# Mutations in a minibinder against a YbaB/EbfC family protein

## The starting interface

The starting design is a 93-residue minibinder that lays its fifth helix against a helical surface of the target, a YbaB/EbfC family nucleoid-associated protein from Antrihabitans. All structures and binding outcomes here are computed predictions, and none comes from an assay.

Target sequence: MSASTAAEMDNLVDRATAKLESLEEALAGLSSIRARYTSDDGCVTAEVDGNGTLTGLWLEESITAKPANEVGPSITSAAHEAARIAGERRAQVIDRLNNAFGVDGPQ

Starting binder sequence: SRRRRAEEARELGAASRRAKFPGIAGLLRIFEGPPDDDAVAAFEALIRESDPGLPSPGRSFLRGLRNRPLSFDERIELLVEAFRDFLRAAAEA

Binder Ile76, Leu79, Val80, Phe83 and Leu87 cover a hydrophobic stripe formed by target Ala16, Leu20, Leu23 and Leu27. Binder Phe72 meets target Ile94, and binder Glu77 lies against target Leu27. Salt bridges join binder Asp73 to target Arg90 and binder Arg84 to target Glu24.

Each candidate is made from the best design so far, called the parent, and compared with it. All mutations are in the binder.

## The middle of the fifth helix and the loops

Mutating phenylalanine 72 to tyrosine and phenylalanine 83 to asparagine is expected to lower affinity. In the parent, Phe72 touches target Ile94, and Phe83 covers target Ala16, Leu20 and Leu23. The candidate has no reliable placement on the target, plausibly because both mutations add polarity at hydrophobic contacts.

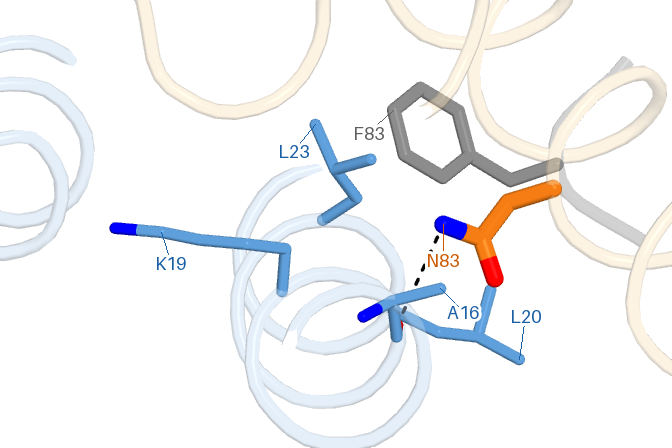
Phenylalanine 83 to asparagine, with the old side chain in gray, the new in orange, and target Ala16, Lys19, Leu20 and Leu23 in blue. Dashes in these pictures mark polar contacts in a single prediction; only those that persist from model to model count as bonds in the text.

With lysine 20 to leucine and proline 35 to alanine, predicted binding deteriorates. Neither loop residue has a steady target contact in the parent, so contacts do not explain why the modelled complex becomes uncertain.

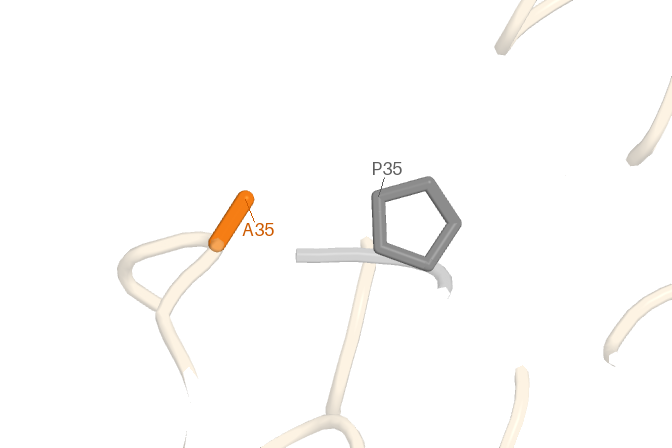
Proline 35 to alanine, overlaid on the parent's pose, with no target residue close enough to draw.

The candidate carrying aspartate 51 to glutamine and isoleucine 76 to arginine is modelled as a compromised binder. Asp51 has no stable partner on the target, whereas Ile76 rests on target Leu23 and Leu27. A charge probably suits these leucines poorly, though no dependable pose emerges to show it.

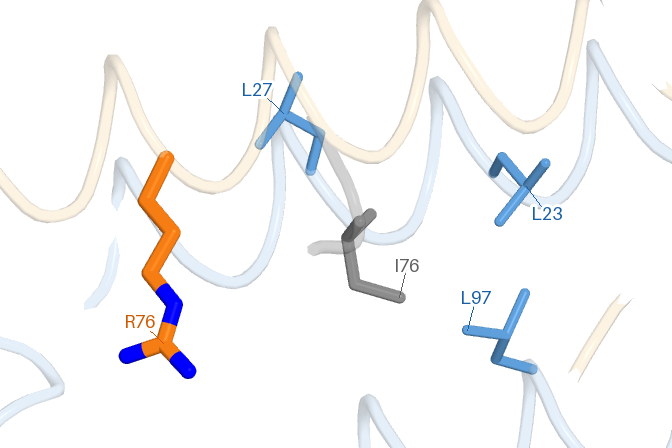
Isoleucine 76 to arginine, overlaid on the parent's pose beside target Leu23, Leu27 and Leu97.

Changing phenylalanine 21 to asparagine and valine 80 to leucine reduces predicted binding. Phe21 makes no lasting target contact, while Val80 sits against target Leu23 and Glu24. The longer leucine may crowd this site, but the candidate's position is too uncertain to tell.

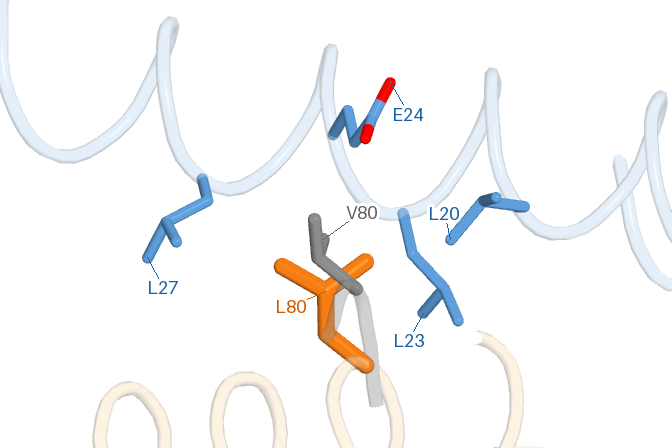
Valine 80 to leucine among target Leu20, Leu23, Glu24 and Leu27.

## Around target Glu24 and Leu27

In the model, aspartate 51 to serine with arginine 84 to phenylalanine appears to leave the binder worse at binding. Of the original pair, only Arg84 engages the target, at Leu20 and Glu24. Phenylalanine cannot form the salt bridge to that glutamate, which may explain why no convincing complex forms.

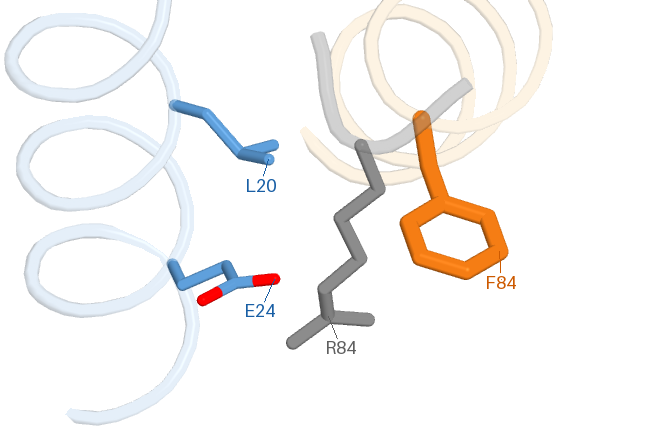
Arginine 84 to phenylalanine beside target Leu20 and Glu24.

Valine 80 to leucine with phenylalanine 86 to tyrosine is expected to lower affinity. Phe86 has no steady target contact in the parent, and the fit of position 80 against target Leu23 and Glu24 becomes uncertain. A second loss with Leu80 casts suspicion on that residue without isolating it.

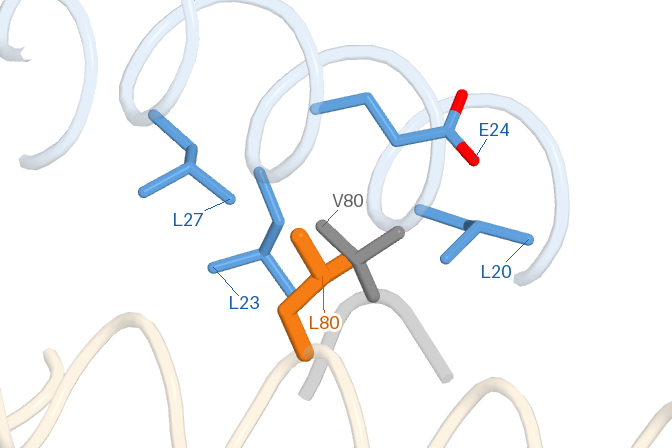
Valine 80 to leucine facing target Leu20, Leu23, Glu24 and Leu27.

For glutamate 77 to methionine with arginine 84 to leucine, computed binding deteriorates. Both new side chains could in principle suit the parent's partners, target Leu27 and Leu20, yet the candidate cannot be placed reliably. Losing the salt bridge to target Glu24 is again a possible cause.

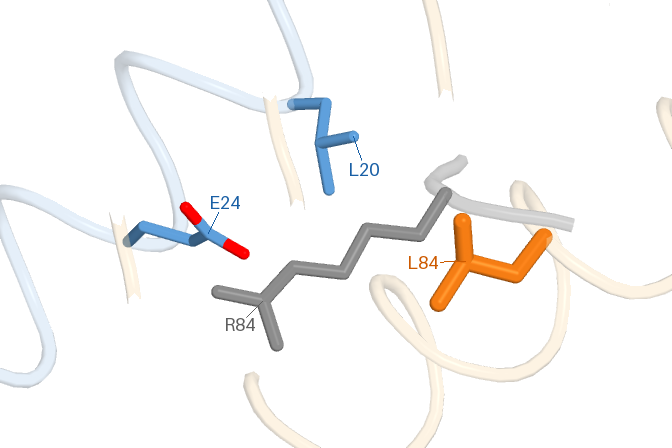
Arginine 84 to leucine beside target Leu20 and Glu24.

The candidate with phenylalanine 21 to lysine and glutamate 77 to aspartate is predicted to be a weaker binder. Only Glu77 touches the target in the parent, at Leu27. The shorter aspartate may lose that reach and favors helices less, although the new contacts are unresolved.

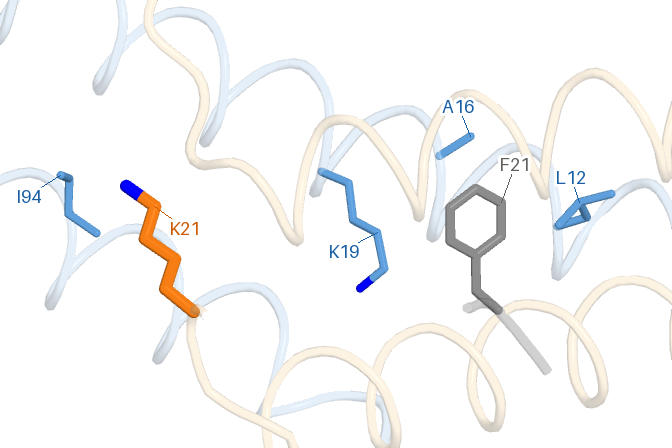
Phenylalanine 21 to lysine, overlaid on the parent's pose with target Leu12, Ala16, Lys19 and Ile94.

## The far end of the fifth helix

Mutating phenylalanine 21 to isoleucine and leucine 87 to alanine reduces modelled binding. The loop residue has no steady target contact to lose, but Leu87 covers target Ala16 and Leu20. No clear pose remains, perhaps because alanine leaves that patch underfilled.

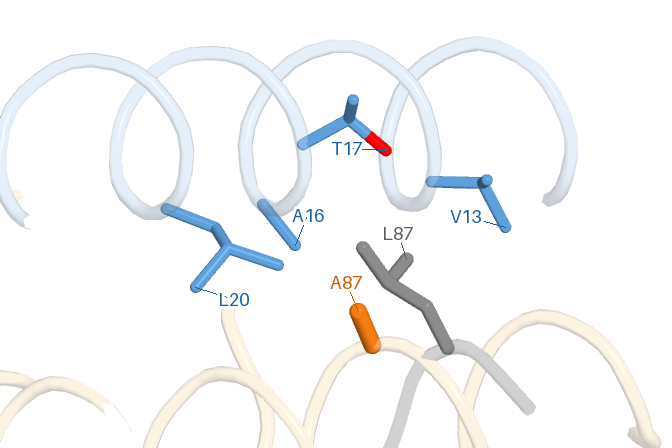
Leucine 87 to alanine near target Val13, Ala16, Thr17 and Leu20.

In the model, leucine 79 to phenylalanine with leucine 87 to phenylalanine appears to weaken binding. Leu79 meets target Leu23 in the parent, on the same stripe as binder Leu87. The candidate has no trustworthy placement, suggesting that at least one ring fits poorly despite being hydrophobic.

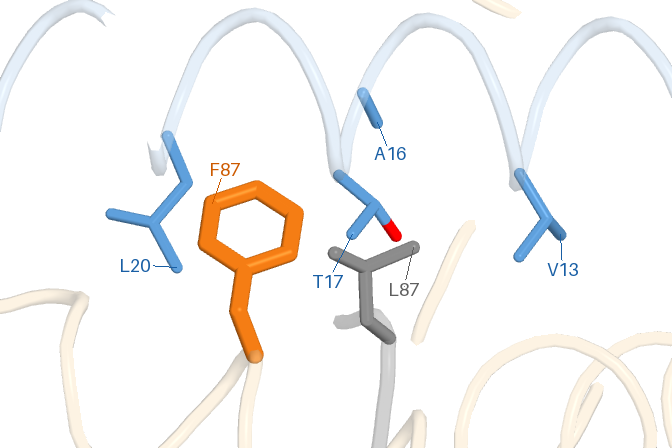
Leucine 87 to phenylalanine near target Val13, Ala16, Thr17 and Leu20.

Isoleucine 24 to proline with leucine 87 to proline is expected to lower affinity. Only Leu87 steadily touches the target in the parent, but both residues lie in helices. Proline lacks the amide hydrogen needed for helical hydrogen bonding, so distortion could explain the poorly defined complex.

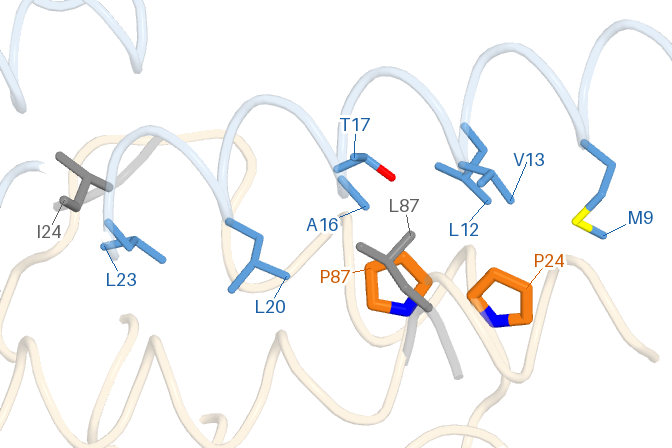
Leucine 87 to proline and isoleucine 24 to proline, with target residues including Met9, Ala16, Leu20 and Leu23.

## The loops and the helical faces

With phenylalanine 21 to arginine and aspartate 51 to lysine, predicted binding improves greatly. Neither original residue has a steady target contact, but Lys51 now lies against target Met9 and Arg21 grazes target Asp104. The binder shifts, so that its Ile24 rests on target Asn98 and its Ile24 and Ala25 make backbone hydrogen bonds to that residue. Positive charge may suit nearby target Glu8 and Asp104, although neither mutation can be credited alone. Earlier substitutions at these positions all came with fifth-helix mutations, which could have masked a benefit. This candidate becomes the parent.

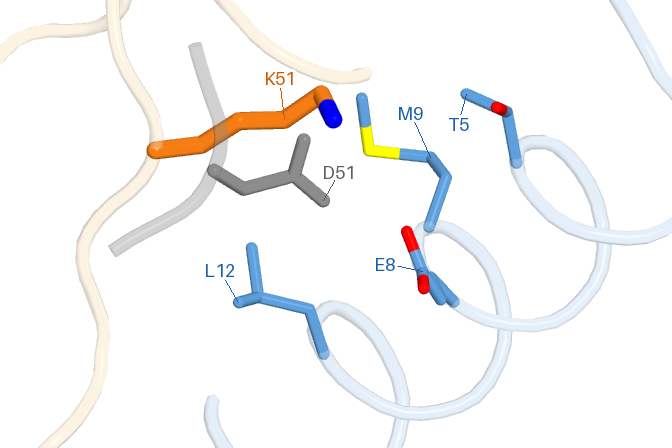
Aspartate 51 to lysine beside target Thr5, Glu8, Met9 and Leu12.

The candidate with isoleucine 76 to leucine and phenylalanine 83 to leucine is modelled as a severely compromised binder. Position 76 keeps target Leu27 but trades Leu23 for Leu97. Position 83 keeps target Ala16, Lys19 and Leu20 but loses Leu23 and Phe101, suggesting that leucine lacks the ring's reach. As the pose moves, binder Pro35 meets target Leu97, while binder Ile24 loses target Leu97 and Asn98.

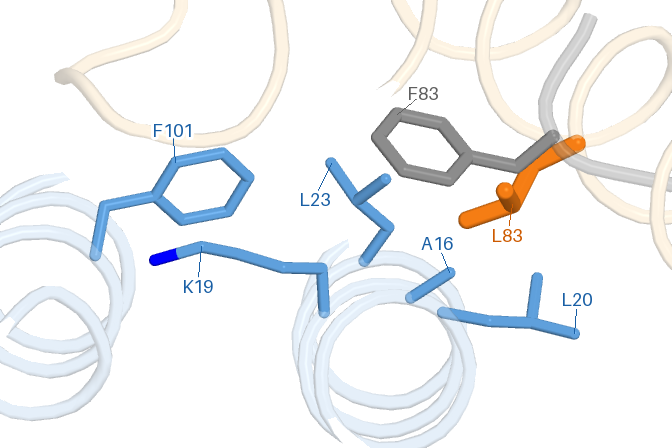
Phenylalanine 83 to leucine among target Ala16, Lys19, Leu20, Leu23 and Phe101.

Changing phenylalanine 31 to leucine and leucine 62 to valine boosts predicted binding. These positions, in the second and fourth helices, make no steady target contact before or after, so the smaller side chains may act through internal repacking. Binder Leu27 gains target Asn98, and binder Leu46 gains target Phe101. Meanwhile, binder Ile24 loses target Leu97 and Phe101, and binder Ala25 loses its hydrogen bond. Both mutations are carried forward.

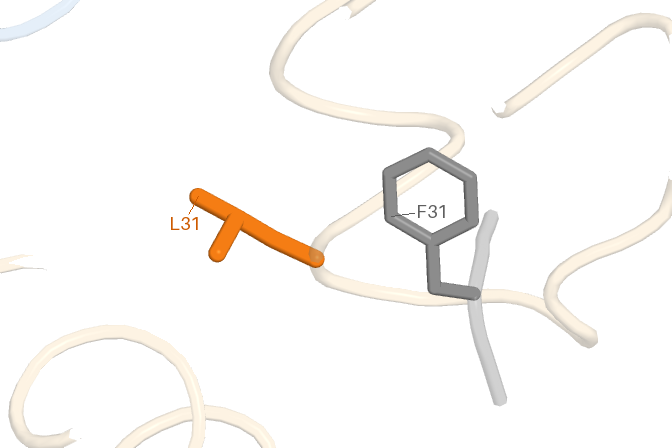
Phenylalanine 31 to leucine in superposed binders, with no target residue close enough to draw.

In the model, leucine 27 to phenylalanine with leucine 79 to glycine appears to leave the binder far worse at binding. The parent's Leu27 touches target Leu97 and Asn98, and its Leu79 touches target Leu23. The ring may crowd the first site, while glycine empties the second and may loosen the helix. No credible pose remains.

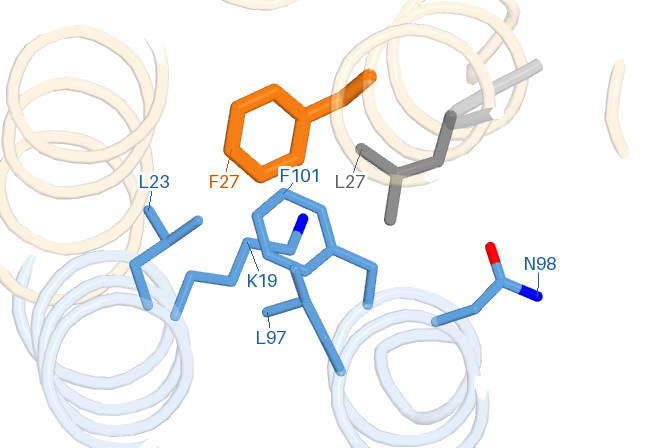
Binder leucine 27 to phenylalanine, overlaid on the parent's pose with target Lys19, Leu23, Leu97, Asn98 and Phe101.

Glutamate 49 to arginine with valine 80 to isoleucine is expected to lower affinity sharply. Loop residue Glu49 lies against target Ala16 and forms salt bridges with target Arg15 and Lys19, whereas Arg49 holds no steady contact. Ile80 keeps target Leu20, Leu23 and Glu24 and adds Leu27, so the charge reversal seems the likelier cause. The pose also shifts, separating binder Leu27, Ile47 and Leu87 from target Asn98, Phe101 and Leu20, respectively.

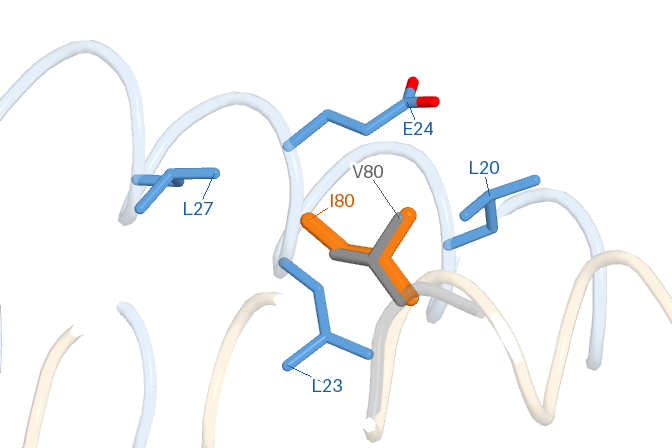
Valine 80 to isoleucine among target Leu20, Leu23, Glu24 and Leu27.

For arginine 84 to threonine with alanine 90 to proline, computed binding deteriorates greatly. Arg84 touches target Leu20 and pairs with target Glu24, while Ala90 only brushes target Met9 and Val13. The candidate's placement is unreliable, plausibly because threonine removes the salt bridge, proline disturbs the helix, or both.

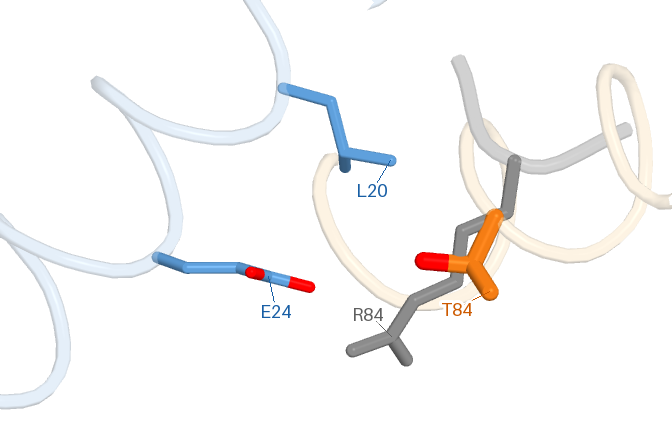
Arginine 84 to threonine beside target Leu20 and Glu24.

## The whole interface

The best design combines phenylalanine 21 to arginine, phenylalanine 31 to leucine, aspartate 51 to lysine and leucine 62 to valine. It is predicted to bind far better than the starting design, and its interface is modelled with confidence.

Final binder sequence: SRRRRAEEARELGAASRRAKRPGIAGLLRILEGPPDDDAVAAFEALIRESKPGLPSPGRSFVRGLRNRPLSFDERIELLVEAFRDFLRAAAEA

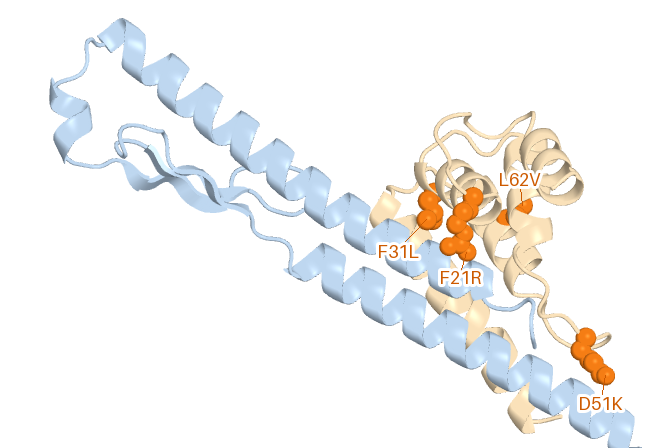
The final complex, with the target in pale blue, the binder in pale orange and side chains that differ from the start as orange spheres.

The predictions favor an intact hydrophobic face on the fifth helix. Binder Ile76, Leu79, Val80 and Leu87 supply aliphatic side chains along the target stripe from Val13 to Leu27. The ring of binder Phe83 spans this stripe and target Phe101, and that of binder Phe72 covers target Leu30, Arg90 and Ile94. Aliphatic binder residues Ile24, Leu27, Leu46 and Ile47 add a patch against target Leu97, Asn98 and Phe101.

Around this core, the predictions favor complementary charges: binder Glu49 with target Arg15 and Lys19, binder Asp73 with target Arg90, and binder Arg84 with target Glu24. Binder Lys51 pairs with target Glu8 while lying along target Met9 and Leu12. It is favored together with binder Arg21, just as the smaller residues at binder positions 31 and 62 are favored as a pair.

Because every mutation comes with a partner, single-position preferences remain inferences. With that limit, the predictions argue against resizing the fifth helix's hydrophobic contacts or making them polar, removing the positive charge at binder position 84, reversing the charge at position 49, or placing proline or glycine in the contacting helices.